Substitutions at the interface of a nanobody and a bacterial peptidase domain

A lone tryptophan, the only one in the target sequence, lies among methionine, leucine and phenylalanine side chains on a surface of β-strands bordered by acidic loops. The target is a peptidase S24/S26A/S26B/S26C domain-containing protein from Candidatus Kaiserbacteria, and the binder is a nanobody. All structures and binding effects described here come from computer modelling, and none has been measured.

Target sequence: MGKVFNVMKDETNDRPLDIHDYLVKHPASTFFMKMEGDGPEGSGIEEGDVLVVDRSVTAKRGSIVVMTEDGELKVTKFPSSDDSAESSLWGVVIGLLRNF

Starting nanobody: QVQLQESGGGLVQAGGSLRLSCAASGTILPILSMGWYRQAPGKERELVASIRIGGRTEYADSVKGRFTISRDNAKNTVYLQMNSLKPEDTAVYYCAVTATNSVRGSSRYYYWGQGTQVTVSS

The predicted pose of the binder on its target:
């Protein structure tokens, strides 16, 4: 009669960083968007960056946000000094991807 | 990969009402506008109504006061309530969606539904 070995390996939680899982907190409300032109002064956002925008996050002072304006999307610092009858907060930039 | 599902067309008598729906699914892009165009036989396709991100609406002069467009952003669904229908409203109605993958950019992706027939009998 043969031997039976049950070996339970204790898998460590030492996993490579999953960038999507790390960056995307709320997948249903998160968008990846290309930046055309530079972002607000001091933001470090540049032409061609990919913004990670979460529509479920509450903006706070100093947040970088995406606003609607006249049926378009733009990036600014919260709170925005721009004033438009159709301007409203659309989402919060929570991350940035840049290829060199 | 964006799919548009239209519903609510059909046959109605003049003076009646219909409500069109169009649900956008499969999109990973922000939707900048949703709306309805129509085309009657022998005529060019024309804007009926649209609603832009931020809420601004636009209507053809021929439907103002009779049609109302609305949008459910959580469902990515646009509705067209059509009241006081007239025989000249008879057409194929097309859902139209404009999306973008950029901020402050001019890139646009345009999607069209298959169309739904609206027929208004006198």
């Amino acid at each position: 009669m043969g031997k039976v070995f049950n070996v339970m390996k204790d898998e460590t939680n030492d996993r490579p960083l999953d960038i999507h899982d790390y960056l995307v907190k709320h997948p249903a409300s998160t968008f990846f968007m290309k930046m055309e032109g530079d972002g607000p002064e001091g933001s470090g956002i540049e032409e061609g960056d990919v913004l990670v925008v979460d529509r479920s996050v509450t903006a706070k002072r100093g947040s970088i946000v995406v606003m609607t304006e006249d049926g378009e999307l733009k990036v600014t610092k919260f709170p925005s000094s721009d004033d438009s009858a159709e301007s409203s907060l659309w989402g919060v930039v929570i991350g940035l991807l840049r290829n060199f | 990969q964006v799919q548009l599902q239209e519903s609510g067309g059909g046959l109605v008598q003049a003076g009646g009402s219909l409500r069109l729906s169009c649900a956008a699914s499969g999109t990973i892009l922000p939707i900048l506008s949703m709306g309805w165009y129509r085309q009657a036989p022998g005529k060019e396709r024309e804007l009926v109504a649209s609603i832009r991100i931020g809420g601004r609406t636009e209507y053809a002069d021929s439907v103002k006061g009779r049609f109302t467009i609305s949008r459910d952003n959580a469902k990515n669904t646009v509705y067209l309530q059509m009241n006081s229908l007239k025989p000249e409203d008879t057409a194929v109605y097309y859902c139209a969606v404009t999306a973008t993958n950029s901020v402050r950019g001019s890139s646009r992706y345009y999607y069209w539904g298959q169309g739904t027939q609206v027929t208004v009998s006198s």

Residues are numbered sequentially along each chain, not by an antibody scheme. In the starting complex, Pro30 of the binder's CDR1 rests on the target's Phe31, Met33, Leu73 and Trp90. Ile53 of CDR2 meets the target's Thr68, Gly71 and Trp90. In CDR3, Asn101, Val103 and Arg104 form backbone hydrogen bonds with the target's Lys34, Glu36 and Leu73. Each variant carries substitutions in the binder and is compared with its parent, the best design up to that point.

The Arg104 to Tyr variant is predicted to gain affinity. Arginine lies against the target's Lys74 and forms a backbone hydrogen bond with Leu73. Tyrosine keeps the Lys74 contact, adds Met35, and bonds to the backbone of Val75 instead. Removing a positive charge from beside a lysine may help, as may the added packing. This variant becomes the parent.

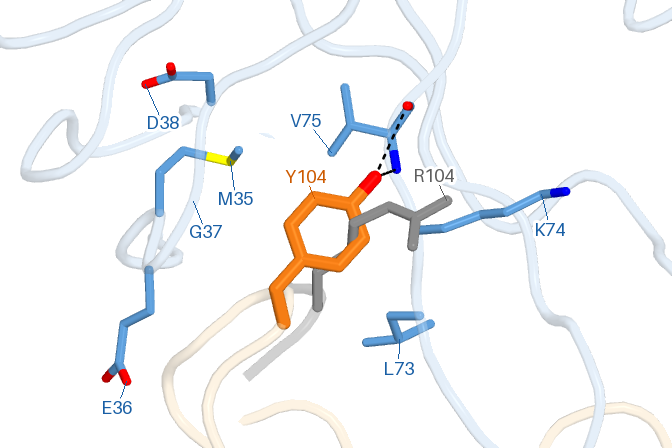
Arg104 to Tyr, with the old side chain in gray, the new one in orange and target residues, including Met35, Lys74 and Val75, in blue. Only one of the repeated predictions is pictured each time, with dashes for its possible hydrogen bonds; the text follows the consensus of the predictions, so the two can differ.

On the model's prediction, Ile53 to Leu would make binding weaker. In the parent, isoleucine sits against the target's Thr68, Gly71, Leu73 and Trp90, and leucine reaches all but Gly71. Since the two are equal in size and similarly hydrophobic, the position of the branch probably matters to the fit. Ile53 stays.

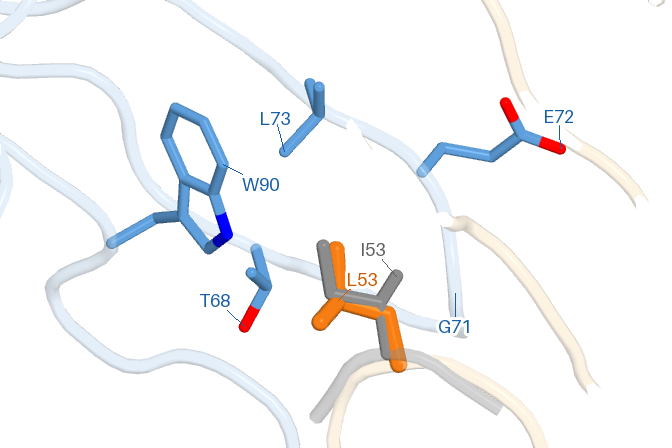
Ile53 to Leu, with the target's Thr68, Gly71, Leu73 and Trp90.

The computed outcome for Ile53 to Tyr, relative to the parent, is a loss. The ring keeps the target's Thr68 and Trp90 and extends to its Ser88 and Arg55, hydrogen bonding to the latter, but leaves Gly71 and Leu73. The binder's Arg108 also loses its salt bridge to the target's Glu72. The new contacts apparently cannot replace a compact fit, and the substitution is dropped.

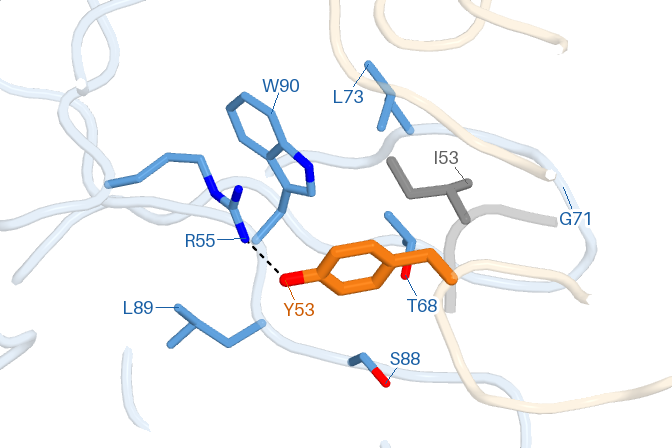
Ile53 to Tyr, with the target's Arg55, Thr68, Ser88 and Trp90.

The variant combining Tyr104 to Asn with Gly105 to Ser gains predicted affinity. Asparagine retains tyrosine's contacts with the target's Met35, Lys74 and Val75 and restores the backbone bond to Leu73. Serine hydrogen bonds to the target's Glu36, which glycine only grazes. Both polar side chains seem suited to this edge of the site, although this comparison cannot divide the credit. Both pass into the new parent.

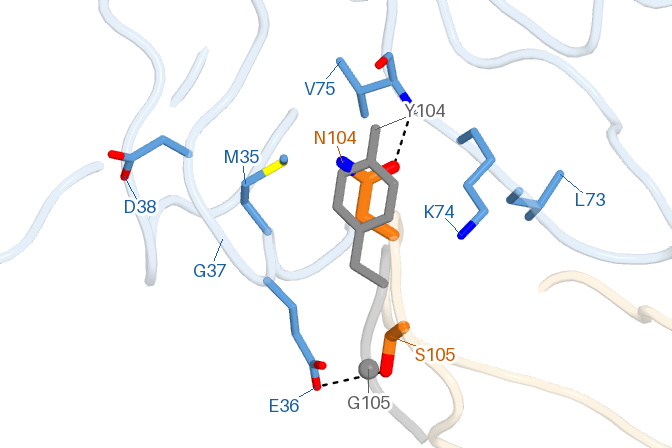
Tyr104 to Asn and Gly105 to Ser, with the target's Met35, Glu36, Leu73, Lys74 and Val75.

By the calculation, Ile53 to Ser would make binding far weaker. The model cannot place this variant on the target with confidence, so there are no new contacts to read. A small hydroxyl-bearing side chain is presumably a poor replacement for the hydrocarbon that covers the target's Leu73 and Trp90. The parent is unchanged.

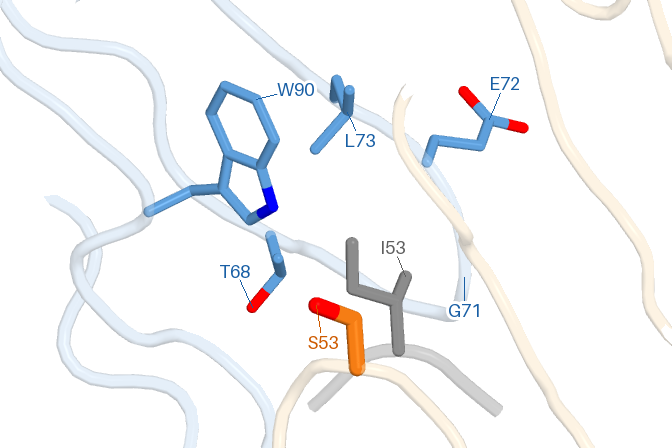
Ile53 to Ser, with the target's Thr68, Gly71, Leu73 and Trp90.

For Pro30 to Gly together with Val103 to Leu, the predicted result is a loss. Glycine all but vacates proline's place on the target's Phe31, Met33, Leu73 and Trp90. Leucine preserves valine's backbone bonds to the target's Lys34 and Glu36, and reaches Leu51 and Leu73 while giving up Met35. Lost packing and a looser CDR1 could account for the result, but so could the larger residue at 103. Neither is kept.

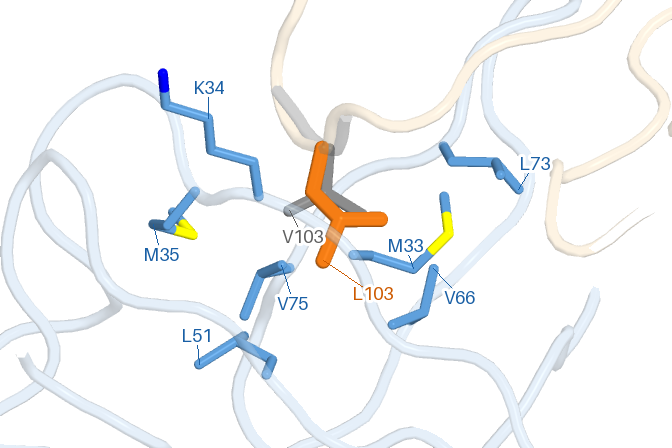
Val103 to Leu, with the target's Met33, Met35, Leu51, Val66 and Val75.

The Val103 to Ile variant loses affinity in the model. Valine occupies a hydrophobic recess formed by the target's Met33, Met35, Val66 and Val75. Isoleucine holds the same backbone bonds and picks up Leu51 and Lys74, but no longer meets Val66. The recess may be sized for valine, so that an extra carbon shifts the side chain without improving its fit. Val103 remains.

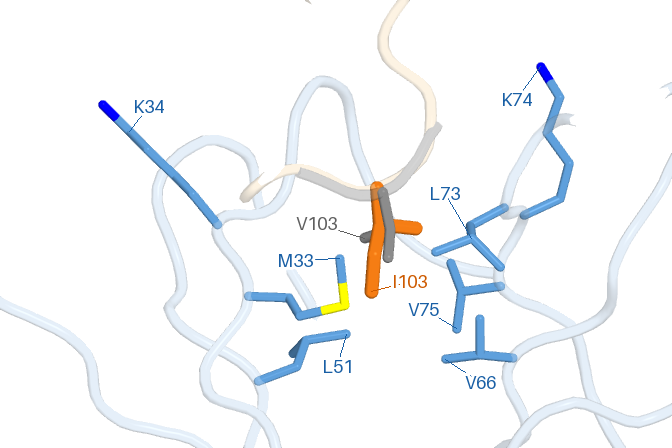
Val103 to Ile, with the target's Met33, Leu51, Val66, Lys74 and Val75.

Pro30 to Ile combined with Arg52 to Asn is expected to make binding weaker. Isoleucine touches the same target residues as proline, though it cannot restrain the loop as a ring does. Asparagine keeps the target's Gly71 but loses arginine's packing on Asp70 and hydrogen bond to its backbone. Either change could be responsible, and both are set aside.

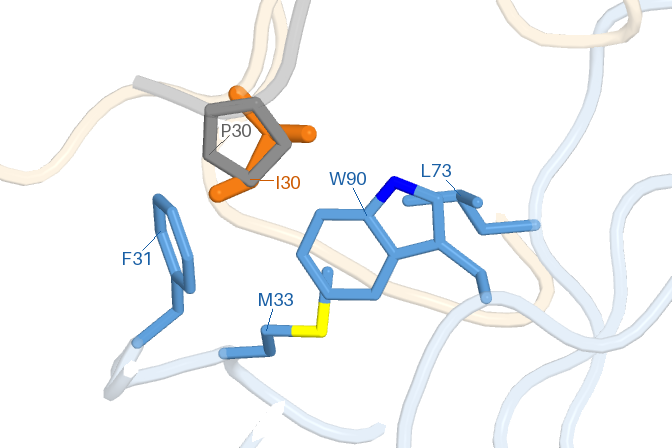
Pro30 to Ile, with the target's Phe31, Met33, Leu73 and Trp90.

Measured against the parent by calculation alone, Ser102 to Leu is a wash. Serine makes little contact with the target, whereas leucine lies along its Lys34. Meanwhile, the binder's Asn104 loses its packing on the target's Met35 and Lys74. There seems to be room at 102, but hydrophobic bulk brings no net benefit, and the parent stands.

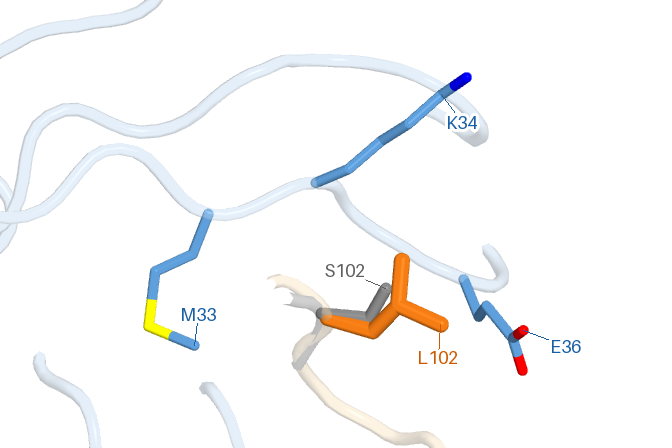
Ser102 to Leu, with the target's Met33, Lys34 and Glu36.

The Ile53 to Tyr variant, now made in the parent carrying Asn104 and Ser105, loses a great deal of predicted affinity. Tyrosine again trades the target's Gly71 and Leu73 for Arg55. This time the neighbouring binder residue, Arg52, also loses its hold on Gly71 and the Asp70 backbone. The ring may be pushing CDR2 away from that target loop, and it is again rejected.

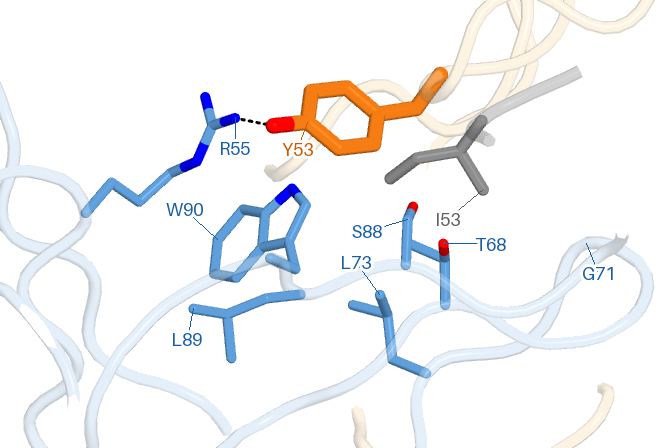
Ile53 to Tyr, with the target's Arg55, Thr68, Gly71, Leu73 and Trp90.

On this prediction, Ile53 to Ala would make binding much weaker. Of isoleucine's contacts, only a faint one with the target's Thr68 survives. Alanine is nonpolar, so the result suggests that the position needs enough volume to reach the target's Leu73 and Trp90, and that avoiding polarity is insufficient. Isoleucine is retained.

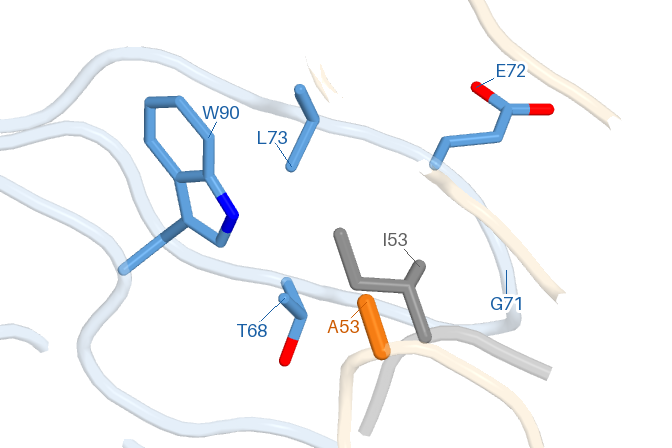
Ile53 to Ala, with the target's Thr68, Gly71, Leu73 and Trp90.

The modelled outcome for Arg52 to Lys with Ile53 to Leu is a loss. Lysine preserves the charge and the contact with the target's Gly71, but not arginine's contacts with Asp70. Leucine again misses Gly71. Because leucine alone is unfavourable in an earlier parent, the loss cannot be assigned to lysine. Neither goes forward.

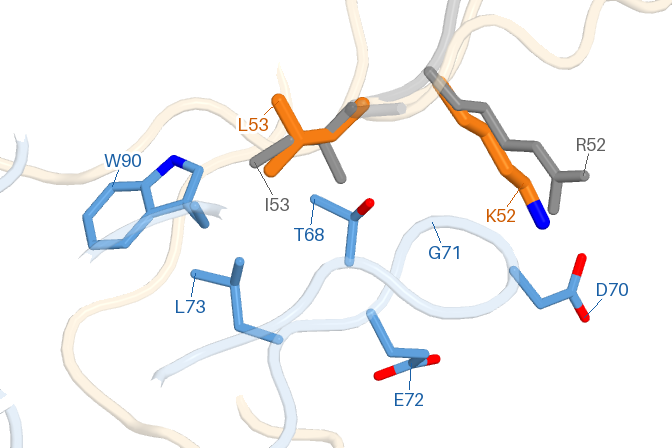
Arg52 to Lys and Ile53 to Leu, with the target's Thr68, Asp70, Gly71, Leu73 and Trp90.

The Ser102 to Arg variant is computed to gain affinity. Where serine hardly reaches the target, arginine runs along Lys34 and Glu36 and forms a salt bridge with the glutamate. Its charge comes close to that of the target's Lys34, and the binder's Arg52 loses its hydrogen bond to Asp70. Leucine also meets Lys34 without benefit, so the interaction with Glu36 is the likely source of the gain. Arg102 joins the parent.

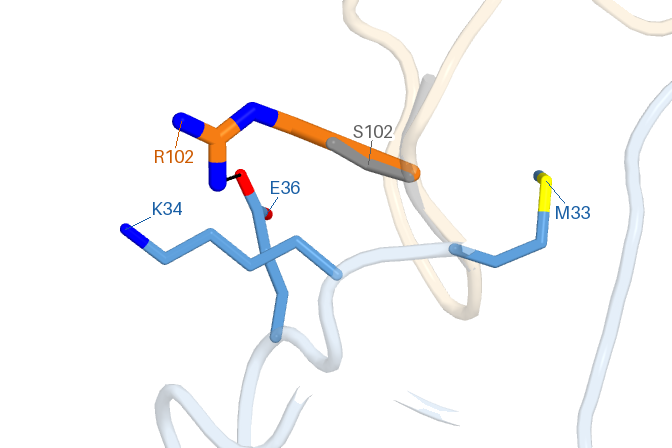
Ser102 to Arg, with the target's Met33, Lys34 and Glu36.

According to the model, Thr100 to Asn would make binding weaker. Threonine only brushes the target's Met33 and Leu73, and asparagine only Met33. The salt bridge from the binder's Arg108 to the target's Glu72 disappears. Such light direct contacts explain little, and threonine may instead help to shape CDR3. It stays in place.

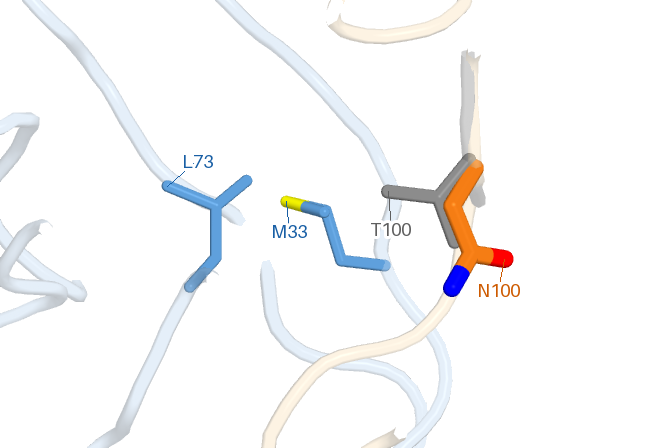
Thr100 to Asn, with the target's Met33 and Leu73.

The predicted outcome for Gly54 to Gln with Val103 to Glu is a large loss. No reliable bound arrangement emerges. In the parent, glycine lies just within reach of the target's Thr68 and Glu86, while valine fills the hydrophobic recess. Burying a carboxylate there would probably be costly, though glutamine may also disturb CDR2. Both are discarded.

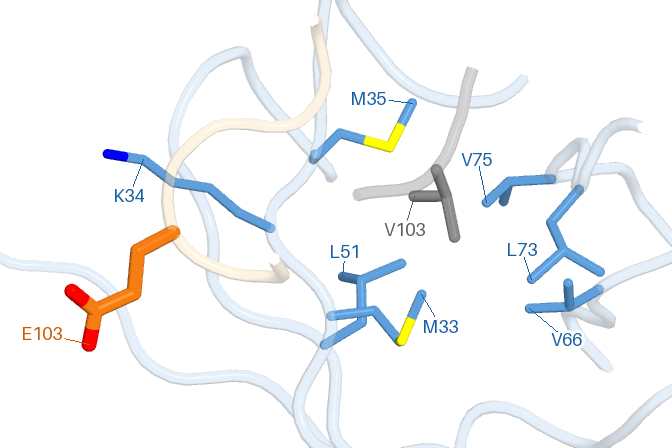
Val103 to Glu, with the variant laid onto the parent's pose beside the target's Met33, Met35, Val66 and Val75.

The Thr100 to Arg variant suffers a large drop in computed affinity. Arginine replaces threonine's light contacts with a salt bridge to the target's Glu36, but the binder's Leu32, Arg52 and Arg56 lose their packing on the target's Leu73, Asp70 and Glu86, respectively. A long side chain here may unsettle the other loops, at a cost the salt bridge cannot repay. The parent is retained.

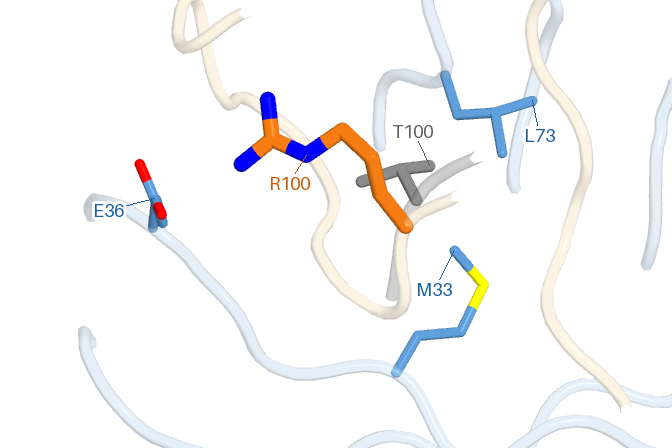
Thr100 to Arg, with the target's Met33, Glu36 and Leu73.

Thr100 to Leu together with Arg102 to Trp is predicted to make binding far weaker. The position of this variant on the target is too uncertain for its contacts to be interpreted. Tryptophan cannot form arginine's salt bridge to the target's Glu36, and leucine enlarges a position where asparagine and arginine both fare poorly. Their effects cannot be separated, and neither is adopted.

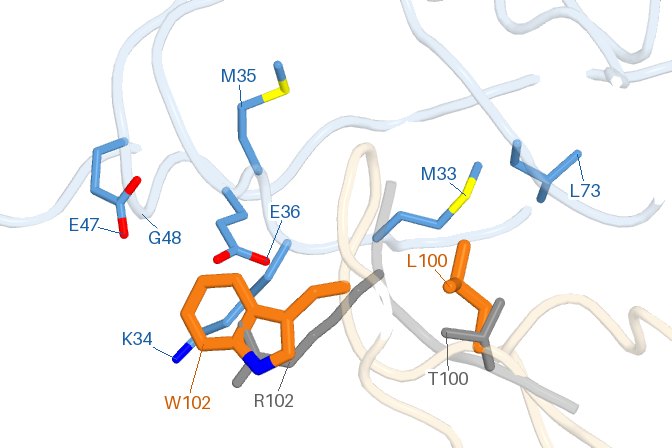
Thr100 to Leu and Arg102 to Trp, with the target's Met33, Lys34, Glu36 and Leu73.

With the parent as the reference, the computed outcome for Ser105 to Gly is a loss. This reversion removes the hydrogen bond and packing against the target's Glu36, leaving only glancing contact with Glu36 and Glu72. It indicates that serine contributes in its own right, probably through its hydroxyl, though it does not settle the share of Asn104 in the earlier gain. Ser105 is kept.

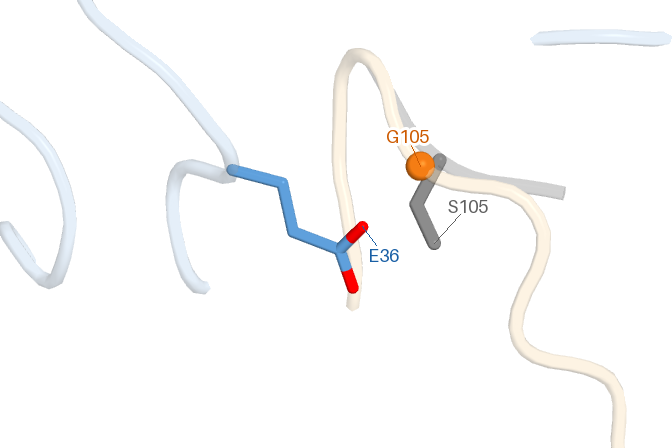
Ser105 to Gly, with the target's Glu36.

The best design overall carries Ser102 to Arg, Arg104 to Asn and Gly105 to Ser, all in CDR3. Its interface is modelled with confidence, and it is predicted to bind far better than the starting nanobody.

Final nanobody: QVQLQESGGGLVQAGGSLRLSCAASGTILPILSMGWYRQAPGKERELVASIRIGGRTEYADSVKGRFTISRDNAKNTVYLQMNSLKPEDTAVYYCAVTATNRVNSSSRYYYWGQGTQVTVSS

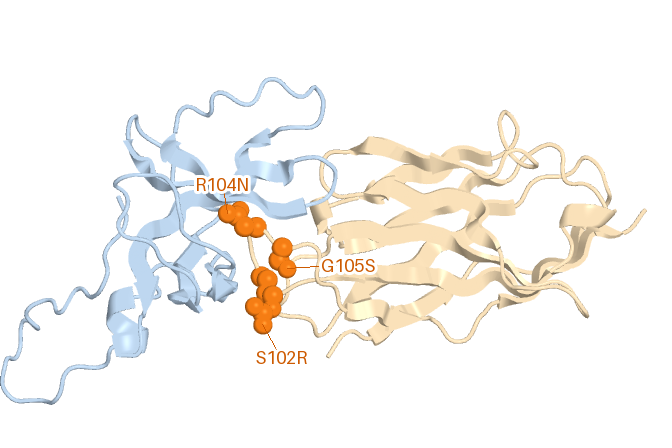
The whole final complex, with the target in pale blue, the binder in pale orange and the side chains that differ from the start as orange spheres.

For this target, the predictions favour compact hydrophobic side chains at the centre of the interface. Binder position 103 does best with valine, set among the target's Met33, Met35, Val66 and Val75 while its backbone pairs with Lys34 and Glu36. Position 53 does best with isoleucine beside the target's Thr68 and Gly71, although its reach to Leu73 and Trp90 varies between models and is absent from the final one. Pro30 covers the target's Phe31, Met33, Leu73 and Trp90, and Arg52 lies on its acidic loops. Both are worth keeping, though neither is tested alone.

At the edge, the predictions favour polar partners for the target's Glu36, namely arginine at binder position 102 and serine at 105, along with an uncharged residue at 104 that can hydrogen bond to the backbone of the target's Val75. They argue against shrinking, rebranching or enlarging Ile53, against enlarging Thr100 or Val103, and, less directly, against placing a charge in the hydrophobic recess. A new salt bridge or hydrogen bond appears to help only where the existing fit can accommodate it.